# A nanobody against a Tepidimonas taiwanensis nuclease-family protein

The starting design was a nanobody seated across a helix, neighbouring strands and a loop of its target, a PD-(D/E)XK nuclease superfamily protein from Tepidimonas taiwanensis.

Target: MQRVVIELKLYRKGSLDALIAEGLTQTADYADKAGADEAHLVIFDRRPGIAWEDKIWQRSETVSRTPDGGSDAGARTIGVWGC

Starting design: QVQLVESGGGLVQAGGSLRLSCAASGSVSSVNRMGWYRQAPGKQRELVATIFATTIINYADSVKGRFTISRDNAKNTVYLQMNSLKPEDTAVYYCRHTPSYLNEGLGYWGQGTQVTVSS

Computed backbone of the complex, before any changes:
């Protein structure tokens, strides 16, 4: 059985970069605790006055699971989605 | 406006180590993406390592296990610890700062620092 963790964040104001950085860390932690095979962070962009086309995007990020920034051993890849 | 100043390059024998530093000044956020790129003579500039905040880290396959990127947000400085250096690591190493997660095409480059690895 494949396990997937999906973390949802609402974005209305403030720094998108800070929200994503925090969300990536949380998603990696949840995925590790759950033993997930895939992990995703979804940003629901609720900013008023922003065209929907500008809210849709996708990236892939790798979160180091070794806090000292060493090798990629224990690294987790997370899909990041805007909608 | 952001200015980036690299240091720590030089000549080293194969198997040796160097530590590059990139000091950023100006409007630099502690969560913005910083990174190292390199360009060998006659080759395209290639990604070496990136760091977003302090824990979202990516390495090129060719340097995994040998190079370590890290960041001191209090000093707005990014480091590249290069161990087990090989002659193919010879290149000009450039620091890059990308101020926006979604607008990766806009960014700032340093002047570059030469790393030469002799056999």
């Amino acid at each position: 059985m494949q396990r997937v963790v999906i973390e949802l964040k609402l974005y209305r104001k403030g720094s998108l970069d800070a929200l994503i950085a925090e969300g990536l860390t949380q998603t990696a932690d949840y995925a590790d605790k759950a033993g997930a095979d895939e992990a995703h962070l979804v940003i629901f962009d609720r900013r008023p006055g922003i065209a929907w086309e500008d809210k849709i995007w996708q990236r892939s990020e790798t979160v180091s699971r070794t806090p000292d920034g060493g090798s990629d051993a224990g690294a987790r890849t997370i899909g990041v989605w805007g909608c | 406006q952001v200015q980036l100043v690299e240091s720590g390059g030089g000549l080293v024998q194969a198997g040796g180590s160097l530590r590059l530093s990139c000091a950023a000044s100006g409007s630099v956020s502690s969560v913005n993406r910083m990174g190292w790129y390199r360009q060998a003579p006659g080759k395209q500039r290639e990604l070496v390592a990136t760091i977003f905040a302090t824990t979202i880290i990516n390495y090129a396959d060719s340097v995994k296990g040998r190079f370590t990127i890290s960041r001191d947000n209090a000093k707005n400085t990014v480091y590249l610890q290069m161990n087990s250096l090989k002659p193919e690591d010879t290149a000009v190493y450039y620091c890059r700062h990308t101020p926006s997660y979604l607008n990766e095409g806009l960014g700032y480059w340093g002047q570059g620092t030469q790393v030469t690895v002799s056999s």

All structures and binding outcomes here were computer predictions, not measurements. Numbering runs sequentially along each chain, without an antibody scheme.

The binder's CDR1 touched target Asp17, Ala18 and Glu61. CDR2 stretched from the target helix along the strand bearing Thr62 and Ser64, while CDR3 lay against target Leu16, Ile20 and Trp57. Each step modified the binder, starting from the best design so far.

## The helix and adjoining strands

Step 1 made Arg33→Tyr/Phe52→Glu. Arg33 had formed a salt bridge with target Glu61, and Phe52 had covered target Asp17, Ile20, Ala21 and Leu24. The pair was predicted to weaken binding greatly, and no reliable pose emerged. Losing the bridge, or placing a carboxylate on a mostly nonpolar patch beside Asp17, could have been responsible.

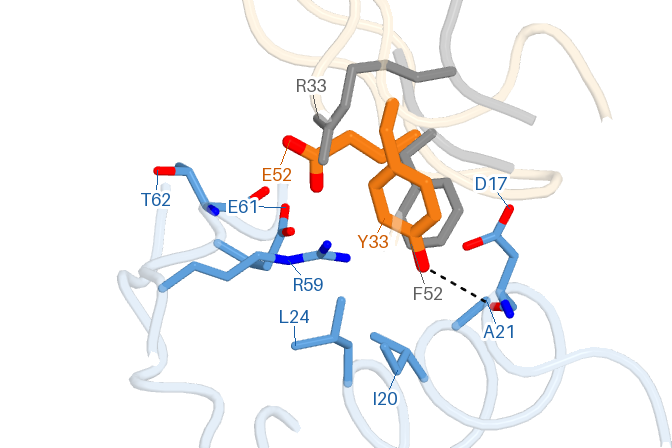
Arg33→Tyr/Phe52→Glu, with old side chains gray, new ones orange and target residues, including Asp17, Ile20 and Glu61, blue. Each close-up shows one of several predicted models, with close polar atoms joined by dashes; the text follows the consensus of the predictions, so the two can differ.

Step 2 tried Leu102→Lys. The leucine had rested against target Leu16 and Trp57, with a backbone hydrogen bond to target Arg59. Predicted binding weakened sharply. The binder could not be placed with confidence, probably because a charged tip suited this hydrophobic site poorly.

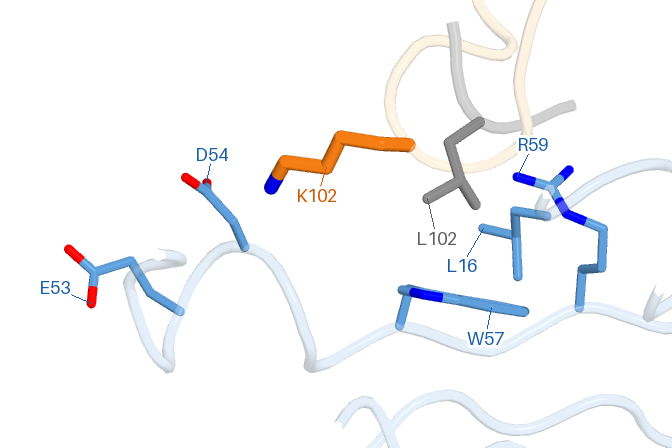
Leu102→Lys beside target Leu16, Trp57 and Arg59.

In step 3, Thr55→Asn replaced a residue whose backbone had paired with that of target Ser64. It was predicted to weaken binding severely, leaving the pose uncertain. Threonine's β-branch may have helped shape CDR2 for that pairing.

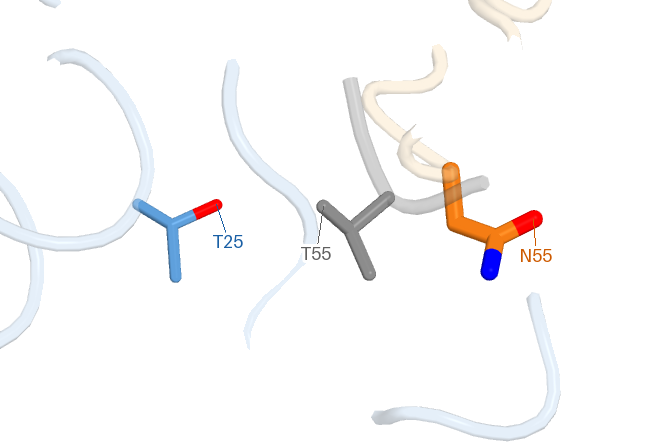
Thr55→Asn overlaid on the earlier pose, near target Thr25.

Step 4, Phe52→Lys/Thr55→Ser, altered both the ring on the target helix and the partner of target Ser64. Binding was predicted to be far weaker, with no dependable pose. A charge against the helix and loss of the β-branch were both plausible causes.

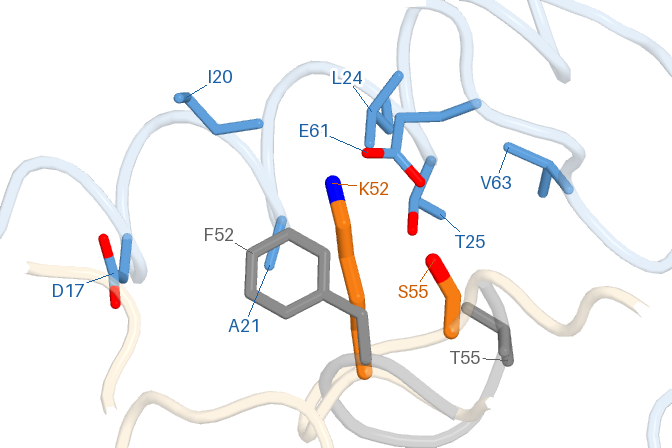
Phe52→Lys/Thr55→Ser overlaid on the earlier pose, near target Ile20, Leu24 and Thr25.

Step 5 combined Arg33→Tyr/Asn58→Thr, where the old residues had bridged to target Glu61 and hydrogen-bonded to target Thr62, respectively. Predicted binding weakened greatly, and no convincing complex formed. Both Tyr33 variants had now fared badly, hinting that the salt bridge mattered, although neither isolated it.

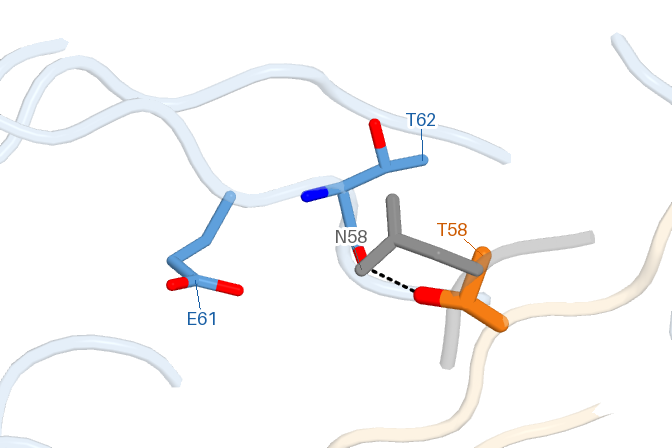
Asn58→Thr beside target Glu61 and Thr62.

## The strand edge and its surroundings

Step 6 introduced Ile57→Lys/Ser100→Asp. Ile57 had paired backbone to backbone with target Thr62, and Ser100 had only grazed target Asp17. Together they were predicted to strengthen binding, and both were carried forward. The Lys57 backbone paired with target Ser64, while binder Asn58 and Tyr59 gained packing against target Thr62 and Ser64. This adjusted fit may have outweighed the like charges of Asp100 and target Asp17, but neither substitution could be credited alone.

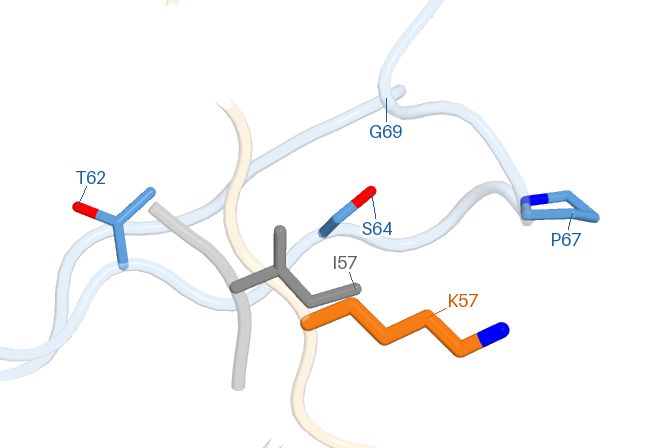
Ile57→Lys beside target Thr62, Ser64 and Pro67.

Step 7 made Tyr59→Asn/Asp100→Ser. Tyr59 had lain across target Ser64, Pro67, Asp68 and Gly69, hydrogen-bonding to the Pro67 backbone, and Asp100 had sat near target Asp17. The combination was predicted to weaken binding drastically. No trustworthy pose remained, suggesting that any relief of charge repulsion could not offset losing the ring.

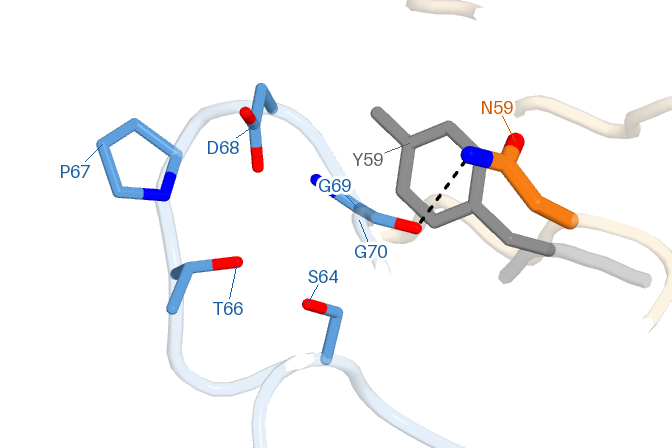
Tyr59→Asn beside target Ser64, Pro67, Asp68 and Gly69.

In step 8, Ile56→His changed a side chain nestled against target Leu24 and Val63. Predicted binding became much weaker. Histidine touched the same pair, but the strand contacts gained in step 6 disappeared. Its polar ring probably suited this nonpolar surface poorly.

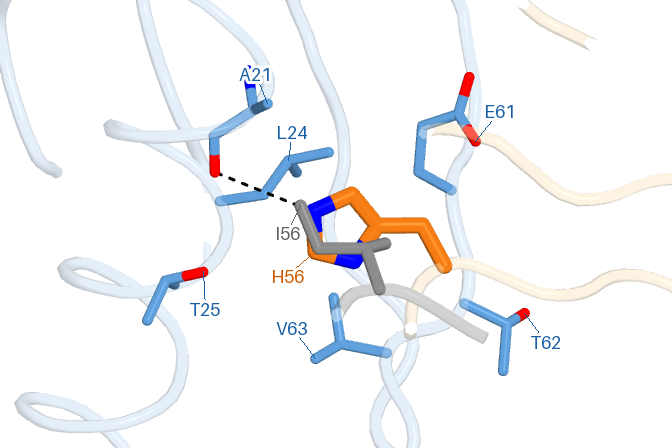
Ile56→His near target Ala21, Leu24 and Val63.

Step 9 tried Ile56→Phe at the same contact with target Leu24 and Val63. Predicted binding was essentially unchanged, so Ile56 stayed. Phenylalanine kept both neighbours, and the same strand contacts were lost as with histidine. However, binder Lys57 now paired with target Thr62 and binder Val31 reached target Ala21. The site apparently tolerated bulk better than polarity.

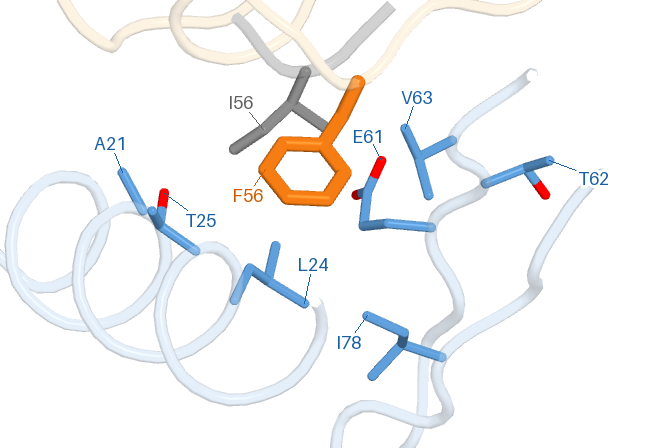
Ile56→Phe near target Leu24, Thr62 and Val63.

Step 10, Arg33→Lys/Lys57→Asn, replaced the salt-bridge partner of target Glu61 and the backbone partner of target Ser64. It was predicted to weaken binding. Both interactions survived, so the contacts did not explain the decline.

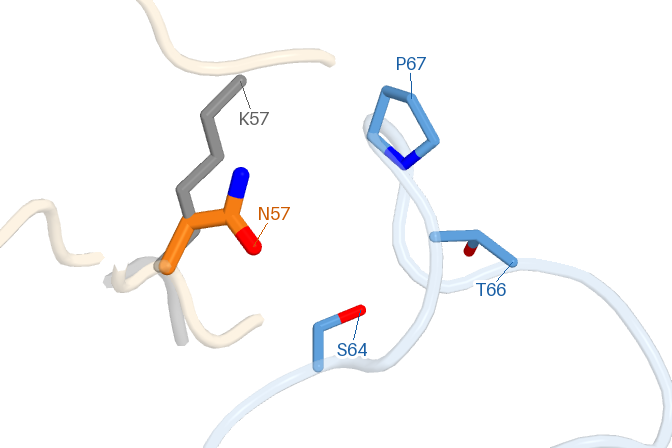
Lys57→Asn beside target Ser64, Thr66 and Pro67.

## The patch around target Trp57

Step 11 made Leu102→Glu, at the leucine touching target Leu16 and Trp57. A large weakening of binding was predicted, without a settled pose. With both charges now disfavored here, the likely requirement was hydrophobic packing.

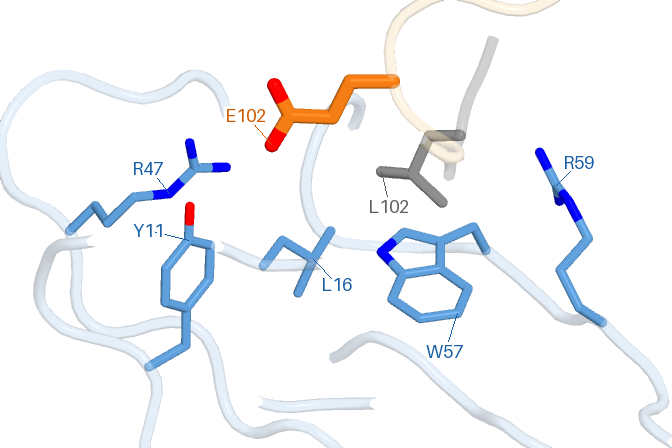
Leu102→Glu overlaid on the earlier pose, near target Leu16, Trp57 and Arg59.

Step 12 introduced Tyr59→Leu/Tyr101→Leu. Tyr59 had covered the target loop. Tyr101 had pressed against target Ile20, Trp57, Arg59 and Glu61, hydrogen-bonding to Glu61 and, through its backbone, to target Asp17. The pair was predicted to weaken binding greatly, and the pose became unreliable. Leucine lacks tyrosine's flat ring and hydroxyl, which could have mattered at either site.

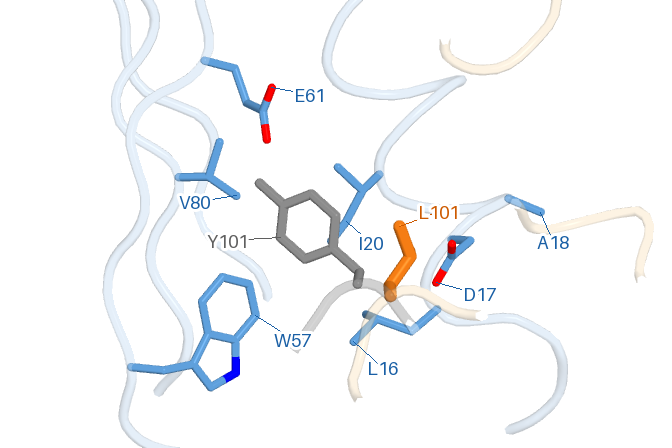
Tyr101→Leu overlaid on the earlier pose, near target Ile20, Trp57 and Glu61.

Step 13, Tyr101→Lys/Leu102→Val, changed both CDR3 residues that had leaned on target Trp57. Predicted binding was far weaker, and the binder found no clear placement. Trading a ring for a charge while shortening its neighbour probably left the patch poorly covered.

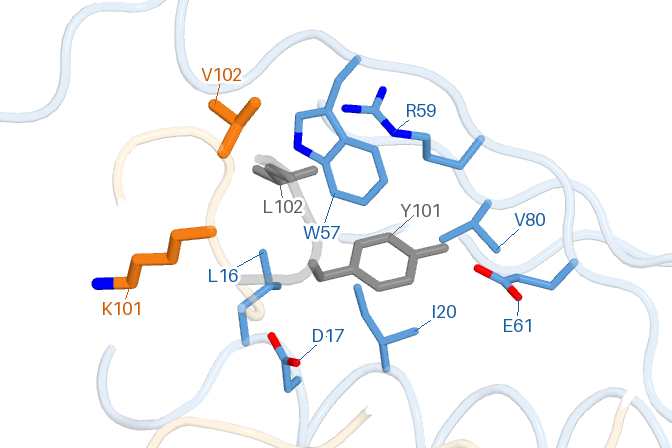
Tyr101→Lys/Leu102→Val overlaid on the earlier pose, near target Leu16, Ile20 and Trp57.

## CDR2 from helix to loop

Step 14 made Phe52→Met/Ile56→Val. Phe52 had covered target Asp17, Ile20, Ala21 and Leu24, and Ile56 had touched target Leu24 and Val63. The pair was predicted to strengthen binding and gave the best design so far. Met52 kept the helix contacts except Leu24, Val56 added target Ala21, and binder Lys57 gained a further hydrogen bond to target Ser64. A flexible side chain beside a smaller one, both still nonpolar, may have fitted the helix more closely.

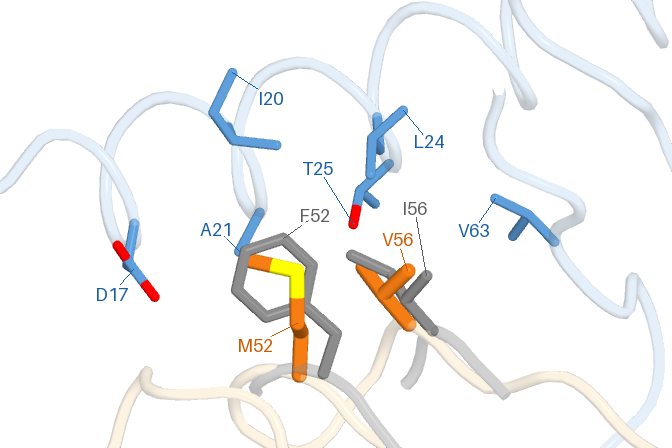
Phe52→Met/Ile56→Val against target Ile20, Ala21, Leu24 and Val63.

Step 15 tested Tyr59→Asn alone, replacing the ring spread over target Ser64 and Pro67 to Gly69. This was predicted to weaken binding sharply. Asn59 scarcely reached target Gly69. The contacts gained in step 14 vanished, as did that of binder Lys64 with target Gly69. New contacts from binder Lys57 and Thr68 to target Pro67 and Asp68 apparently could not replace the tyrosine's hold on the loop.

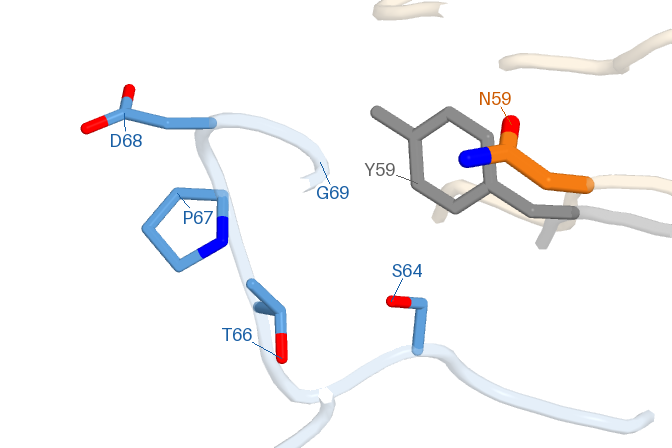
Tyr59→Asn near target Ser64, Pro67 and Gly69.

In step 16, Lys57→Ile restored the original residue at a position now hydrogen-bonded to target Ser64. Binding was predicted to strengthen, and the substitution was kept. Ile57 retained the backbone pairing and also packed against Ser64, although binder Met52 and Val56 lost touch with target Asp17 and Val63, respectively. Isoleucine's preference for strands may have helped, and the result cautioned against crediting lysine for step 6.

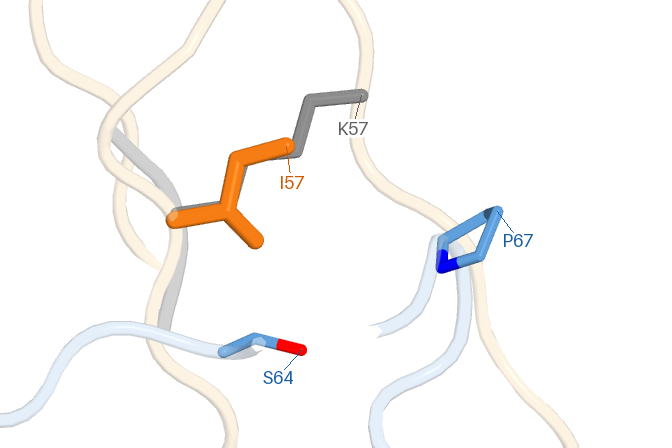
Lys57→Ile beside target Ser64 and Pro67.

## What the target wants from a binder

The best design overall came from step 16 and carried Phe52→Met/Ile56→Val/Ser100→Asp. It had a confidently modelled interface and was predicted to bind far more strongly than the start.

Final design: QVQLVESGGGLVQAGGSLRLSCAASGSVSSVNRMGWYRQAPGKQRELVATIMATTVINYADSVKGRFTISRDNAKNTVYLQMNSLKPEDTAVYYCRHTPDYLNEGLGYWGQGTQVTVSS

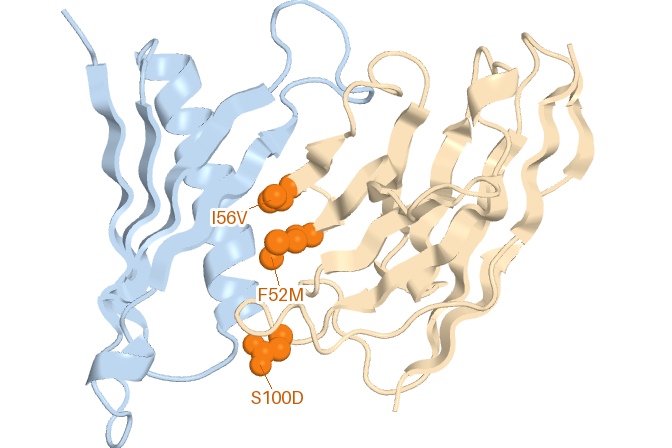
The final complex, with the target pale blue, the binder pale orange and side chains differing from the start as orange spheres.

The predictions favored nonpolar side chains against the target helix, best supplied by binder Met52 with Val56, and β-branched residues at binder positions 55 and 57. Thr55 ended hydrogen-bonded to target Thr25, with Ile57 paired to target Ser64. Single substitutions supported Tyr59 on the target loop and Leu102 against target Leu16 and Trp57. Keeping Arg33 and Tyr101 beside target Glu61 also appeared favorable, though they were changed only in combinations. Asp100 was never shown to help by itself.

The predictions disfavored charge at binder position 102 and probably 52, histidine at 56, and asparagine at 55 or 59.